Q: A methionine at the very tip of the target's chain sits against the starting nanobody. The target is UPF0235 protein DKM22_03425, from Candidatus Melainabacteria.

Target sequence: MVNFLKETDKGLIIHLKIIPNSSKCDIVFEETFLKVKVTAQPIENKANKNLIEYLAKRLHRAKTSIQIVKGETSKEKTVFIEGMTSKDFIDQLS

Starting nanobody: EVQLLESGGGEVQPGGSLRLSCAASGFTQNTLLMSWYRQAPGKQREWVSTILRNGKTSYAESVKGRFTISRDNAKNTLYLQMSSLRAEDTAVYYCAKLDAPPRPGYPSPPSWGQGTLVTVKP

Backbone model:
Amino acid sequence: MVNFLKETDKGLIIHLKIIPNSSKCDIVFEETFLKVKVTAQPIENKANKNLIEYLAKRLHRAKTSIQIVKGETSKEKTVFIEGMTSKDFIDQLS
Amino acid sequence: EVQLLESGGGEVQPGGSLRLSCAASGFTQNTLLMSWYRQAPGKQREWVSTILRNGKTSYAESVKGRFTISRDNAKNTLYLQMSSLRAEDTAVYYCAKLDAPPRPGYPSPPSWGQGTLVTVKP
Repeated sequence: MVNFLKETDKGLIIHLKIIPNSSKCDIVFEETFLKVKVTAQPIENKANKNLIEYLAKRLHRAKTSIQIVKGETSKEKTVFIEGMTSKDFIDQLS
Repeated sequence: EVQLLESGGGEVQPGGSLRLSCAASGFTQNTLLMSWYRQAPGKQREWVSTILRNGKTSYAESVKGRFTISRDNAKNTLYLQMSSLRAEDTAVYYCAKLDAPPRPGYPSPPSWGQGTLVTVKP
């Protein structure tokens, strides 16, 4: 088991896998990775933009509060969300 | 310290059922998720199922439709109901728990149980 959530003084770091070209945007928890389905094609900038837009909408956060801090060109990404805790994140998935 | 104690393993025939339990001691309000893993002889430990603190569940493809994860929050107990058991389900089953850290920046490694053996024999 790998901890995919890390709380910091300024927000939450999330390790996730992006799944582009899906029929709908969705957050799916499997194994030790959080999978985020996006509808955008697997073109690097479009999938990343769709990921941020979806997370902002789904978690009720400003787009500017969400940053990809690692894996910008990879399916496995590390994302930072300002002012969020692990409990906040998990509770909003319901 | 947190301890996780699995029970309910045993020997069963193909097609049979077992219910595993994992009793958690020492705390629960900070738990983010609990999971079942399994390890067959000579194989790497593999993920089986997870339940989040909000009740959302997920399953490995190999067990979907046959296994059900559940949790009794009042008893701090995790369950795995296994049905339609097959020989490939023979393994030591471990429960695991992930808690939020006590404060930001502090480590919060997963907690593991000792395991319970499930043997599916013809």

How should I read what follows?

A: The structures are computed rather than measured, so every effect on binding is a prediction too. Numbering runs sequentially along each chain, not by an antibody scheme. Each variant is made from the template, the best design so far, and compared with it.

Q: Could Ser58 to Asp, in CDR2, cost the binder some grip?

A: Yes, the predicted grip loosens sharply. Ser58 hydrogen-bonds to the backbone of target Phe29, whereas the variant has no reliable placement. A carboxylate may be unwelcome so near target Glu30.

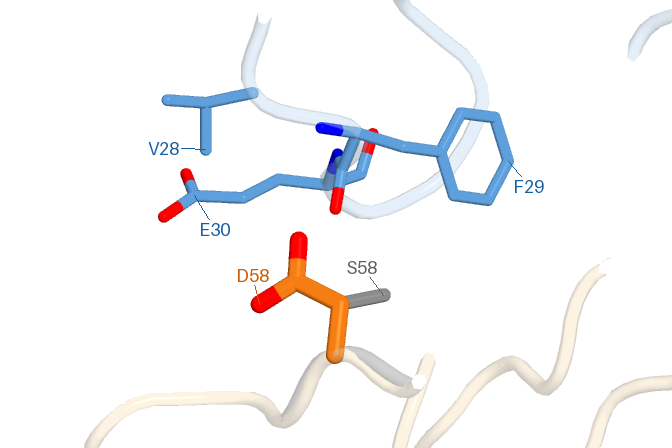
Ser58 to Asp, overlaid on the template's pose, with the old side chain gray, the new one orange, and target Val28, Phe29 and Glu30 blue. Here and below, any dashes link polar atoms that lie close in one sampled model; the text counts only contacts that most of the models share.

Q: Is the binder worse after Arg53 to Met, also in CDR2?

A: Yes, it is predicted to bind far worse. Arg53 lies against target Lys87 and Ile90 and forms a salt bridge with Asp91. Methionine removes the like charge beside Lys87 but cannot make that bridge, and the docking becomes uncertain.

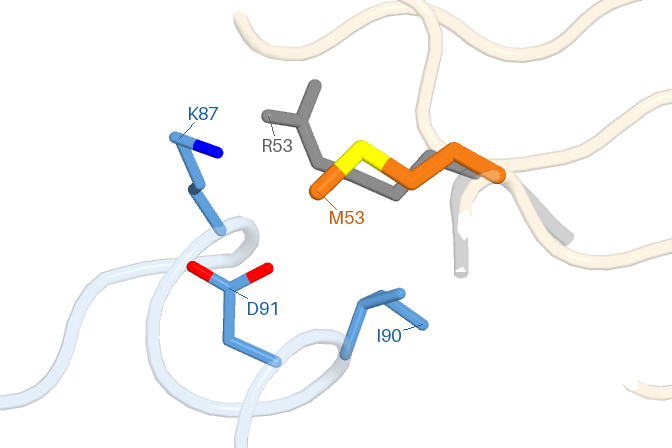
Arg53 to Met, with target Lys87, Ile90 and Asp91.

Q: Would you keep or drop Arg53 to Thr?

A: Drop it; modelled binding suffers badly. Again no trustworthy pose emerges. With both a greasy and a small polar replacement failing, arginine's reach to target Asp91 probably matters.

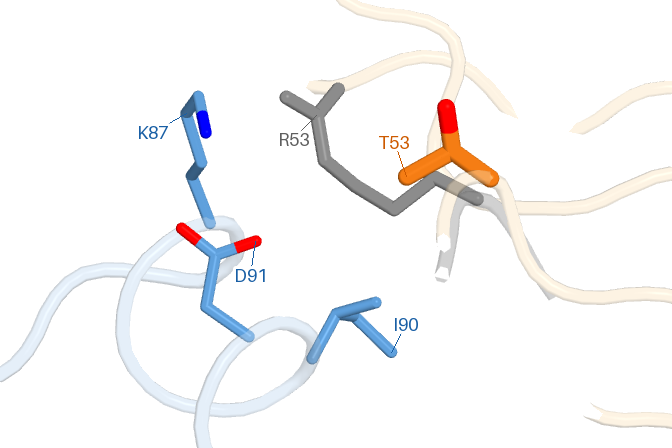
Arg53 to Thr, with target Lys87, Ile90 and Asp91.

Q: How would you classify Pro110 to Asp, in CDR3?

A: Strongly affinity-reducing, by prediction. Proline's ring rests on target Met1, and the variant cannot be placed with confidence. A charge is plausibly a poor partner for that nonpolar side chain.

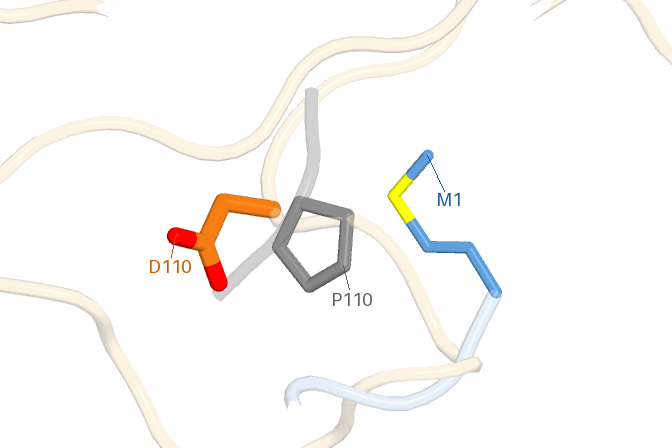
Pro110 to Asp, overlaid on the template's pose, with target Met1.

Q: Could Leu32 to Asp, in CDR1, weaken the hold?

A: Yes, the computed hold is much weaker. Leu32 nestles against Ser86, Lys87 and Ile90 on a target helix. Aspartate leaves the pose unresolved, suggesting that nonpolar cover counts for more than a possible charge pair with Lys87.

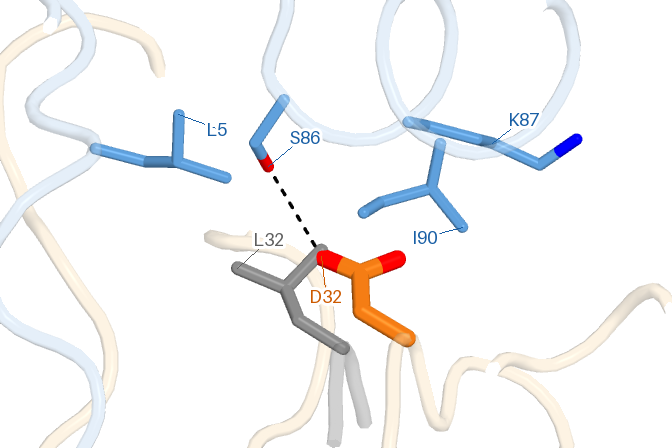
Leu32 to Asp, with target Leu5, Ser86, Lys87 and Ile90.

Q: Does Pro104 to His, in CDR3, make a worse binder than the template?

A: Yes, far worse in the prediction. Pro104 leans on target Thr8 and Asp9, while histidine yields no dependable arrangement. Proline's rigidity may help shape the loop.

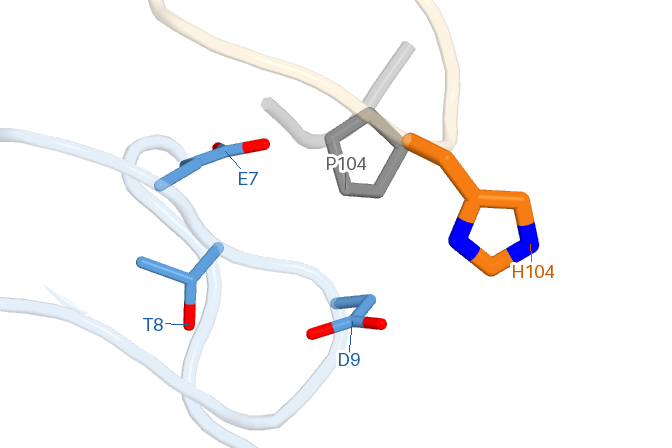
Pro104 to His, with target Glu7, Thr8 and Asp9.

Q: Keep or drop Ser35 to Gln, in CDR1?

A: Either way; predicted binding hardly shifts, so the template stays. Serine only grazes target Met1. Glutamine packs against it and hydrogen-bonds to the backbone of target Glu31, yet these contacts bring no evident benefit.

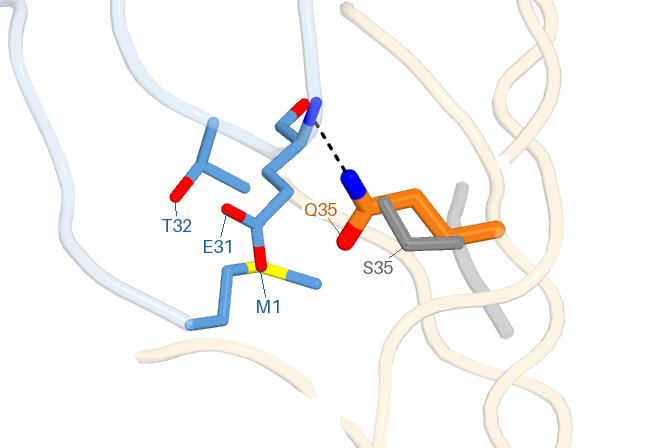
Ser35 to Gln, with target Met1, Glu31 and Thr32.

Q: Is Leu33 to Tyr, in CDR1, affinity-enhancing, affinity-reducing or neutral?

A: Affinity-reducing, as modelled. Leucine touches target Met1, Phe4 and Phe29. Tyrosine trades that packing for a hydrogen bond to the backbone of target Val2, and binder Ser108 loses its bond to target Asn3. The larger ring seems to fit this hydrophobic patch poorly.

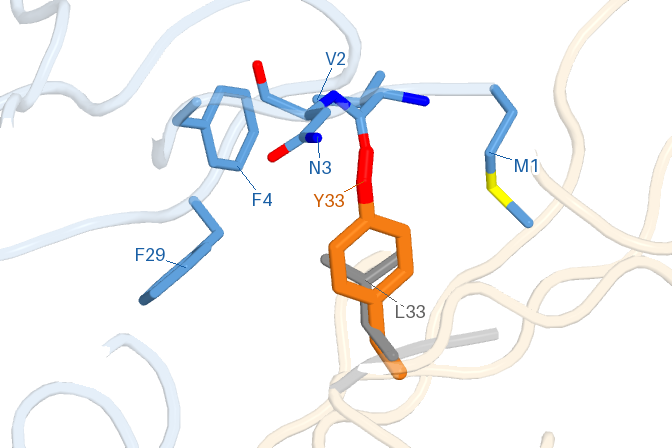
Leu33 to Tyr, with target Met1, Val2, Asn3, Phe4 and Phe29.

Q: Could Ser35 to Arg loosen the grip?

A: No, the expected grip stays about as before, and serine remains. Arginine reaches further, packing against target Met1 and Glu31 and bonding to the latter's backbone, while binder Tyr37 also engages Glu31. But binder Leu33 and Thr50 lose contact with target Phe29, so gains and losses may cancel.

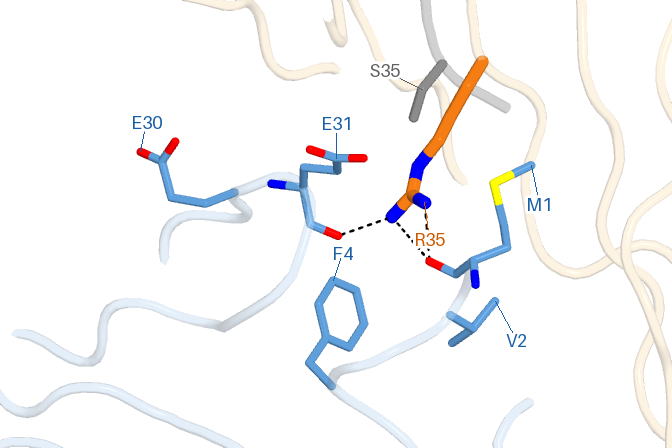
Ser35 to Arg, with target Met1, Val2, Phe4, Glu30 and Glu31.

Q: Is the binder worse after Gly105 to Lys, in CDR3?

A: Yes, its computed binding is much worse. Gly105 makes a backbone-to-backbone hydrogen bond with target Glu7, and the variant has no convincing pose. The loop may need a bend that glycine adopts more easily.

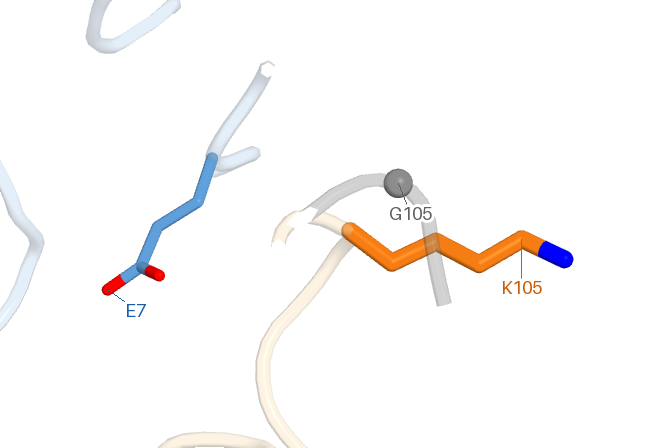
Gly105 to Lys, with target Glu7.

Q: Would you keep Asn54 to Val, in CDR2?

A: Keep it; predicted binding improves, and this becomes the template. Asparagine's hydrogen bond to the backbone of target Ile90 gives way to valine packing against Asp91 and Ser94. Binder Tyr37 gains a hydrogen bond and packing with target Glu31, and binder Leu33 swaps target Phe29 for Val2. Binder Leu98 and Pro104 lose their packing with target Asn3 and Asp9, respectively. A compact nonpolar group may suit the end of this helix, though the distant shifts could contribute.

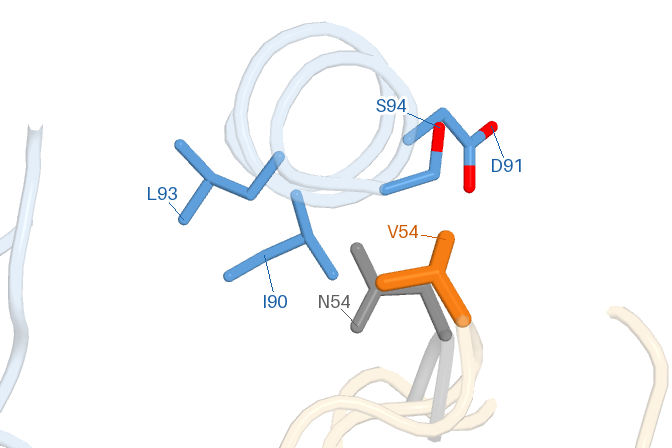
Asn54 to Val, with target Ile90, Asp91, Leu93 and Ser94.

Q: Classify Ser35 to Val, on the template carrying Val54.

A: Affinity-reducing, by prediction. Serine brushes target Met1, but valine makes no lasting target contact. Binder Pro104 regains target Asp9, while binder Tyr37 loses its hydrogen bond to target Glu31. Valine's branching close to the backbone may disturb its neighbours in a way glutamine and arginine do not.

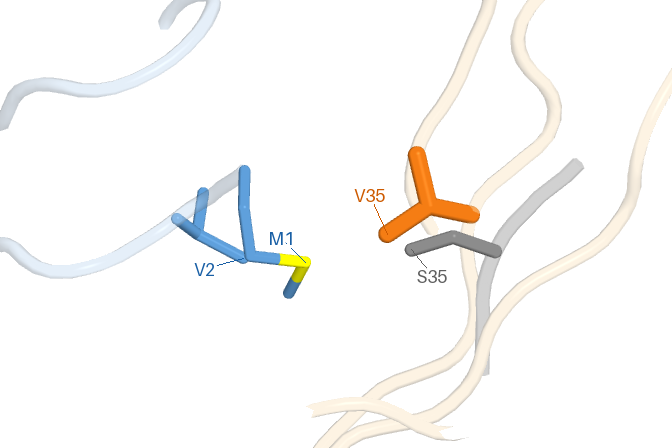
Ser35 to Val, with target Met1 and Val2.

Q: Could Ser58 to Ile cost some grip?

A: Yes, the modelled grip slackens greatly. Here serine both packs against target Phe29 and bonds to its backbone; with isoleucine, the binder's position is doubtful. Since aspartate also fails, the spot probably needs a small hydroxyl-bearing side chain.

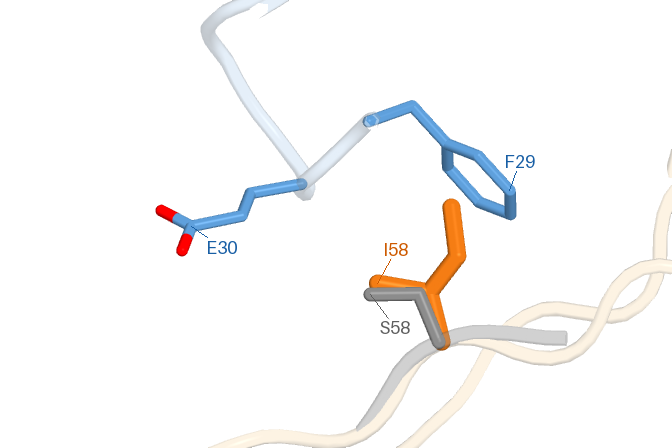
Ser58 to Ile, overlaid on the template's pose, with target Phe29 and Glu30.

Q: Does Pro110 to Leu leave the binder worse off?

A: Yes, it is expected to bind worse. Leucine fails to keep proline's contact with target Met1. Binder Tyr37 lets go of target Glu31, and binder Arg53 stops packing against target Lys87, although binder Gly105 bonds to target Glu7. Taken with aspartate, this suggests that proline's shape matters beyond being nonpolar.

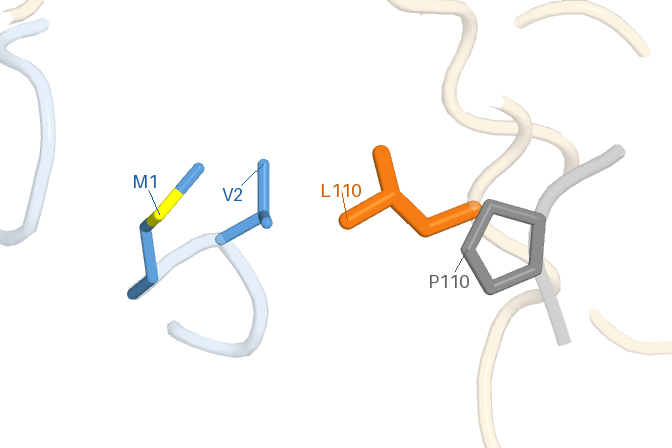
Pro110 to Leu, with target Met1 and Val2.

Q: Keep or drop Pro104 to Tyr?

A: Drop it; computed binding suffers. Proline now only skims target Glu7, Thr8 and Asp9, whereas tyrosine packs against them, and binder Gly105 and Tyr106 gain contacts too. However, binder Leu33 leaves target Val2, and binder Tyr37 loses its bond to target Glu31. As with histidine, an altered loop shape may be the cost.

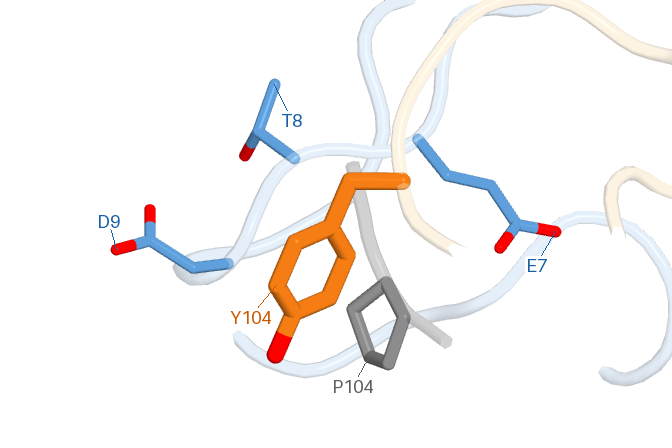
Pro104 to Tyr, with target Glu7, Thr8 and Asp9.

Q: How would you classify Leu98 to Asn, in CDR3?

A: Affinity-enhancing, as predicted, so it becomes the template. Leucine scarcely reaches target Met1 and Val2. Asparagine hydrogen-bonds to the backbone of Met1, as does the backbone of binder Ser108. Some packing goes: binder Leu32 with target Ile90, binder Tyr37 with target Met1, and binder Arg53 with target Lys87. Securing the chain's tip through polar bonds appears to outweigh that.

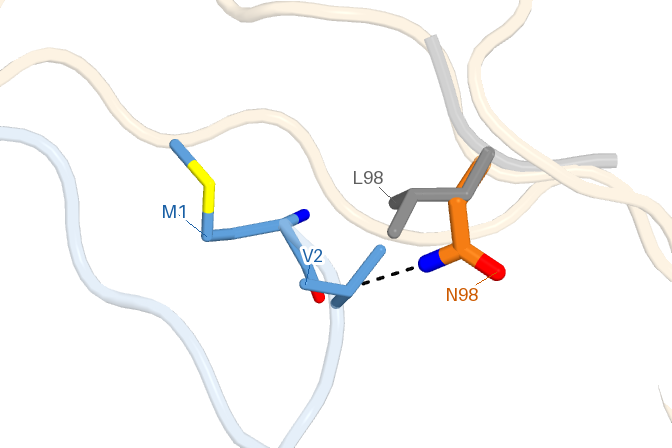
Leu98 to Asn, with target Met1 and Val2.

Q: Which design comes out best overall?

A: The one carrying both substitutions, Asn54 to Val and Leu98 to Asn. It is predicted to bind far better than the start, with moderate confidence in the modelled interface.

Final sequence: EVQLLESGGGEVQPGGSLRLSCAASGFTQNTLLMSWYRQAPGKQREWVSTILRVGKTSYAESVKGRFTISRDNAKNTLYLQMSSLRAEDTAVYYCAKNDAPPRPGYPSPPSWGQGTLVTVKP

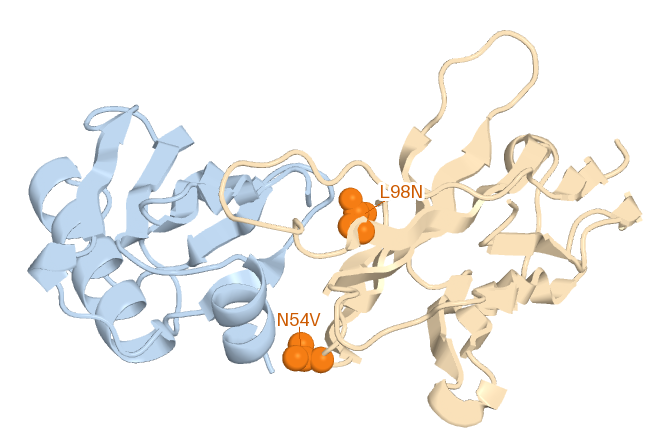
The whole final complex, with the target pale blue, the binder pale orange, and the changed side chains, Val54 and Asn98, as orange spheres.

Q: What does this target want from a binder?

A: The predictions favor a CDR2 with small, polar Ser58 at the backbone of target Phe29, long, positive Arg53 at target Asp91, and compact Val54 beside target Ser94. They also favor leucines at binder positions 32 and 33, and Asn98 as a hydrogen-bonding partner for the backbone of target Met1. Binder Tyr37, Trp47, Thr50 and Leu52 line the target stretch from Phe29 to Glu31, though no substitution tests them.

The predictions argue against aspartate at binder positions 32, 58 and 110, tyrosine at 33, valine at 35, and replacing Pro104, Gly105 or Pro110, which probably shape CDR3. Extra contacts alone, as with long side chains at 35 or tyrosine at 104, do not ensure better predicted binding.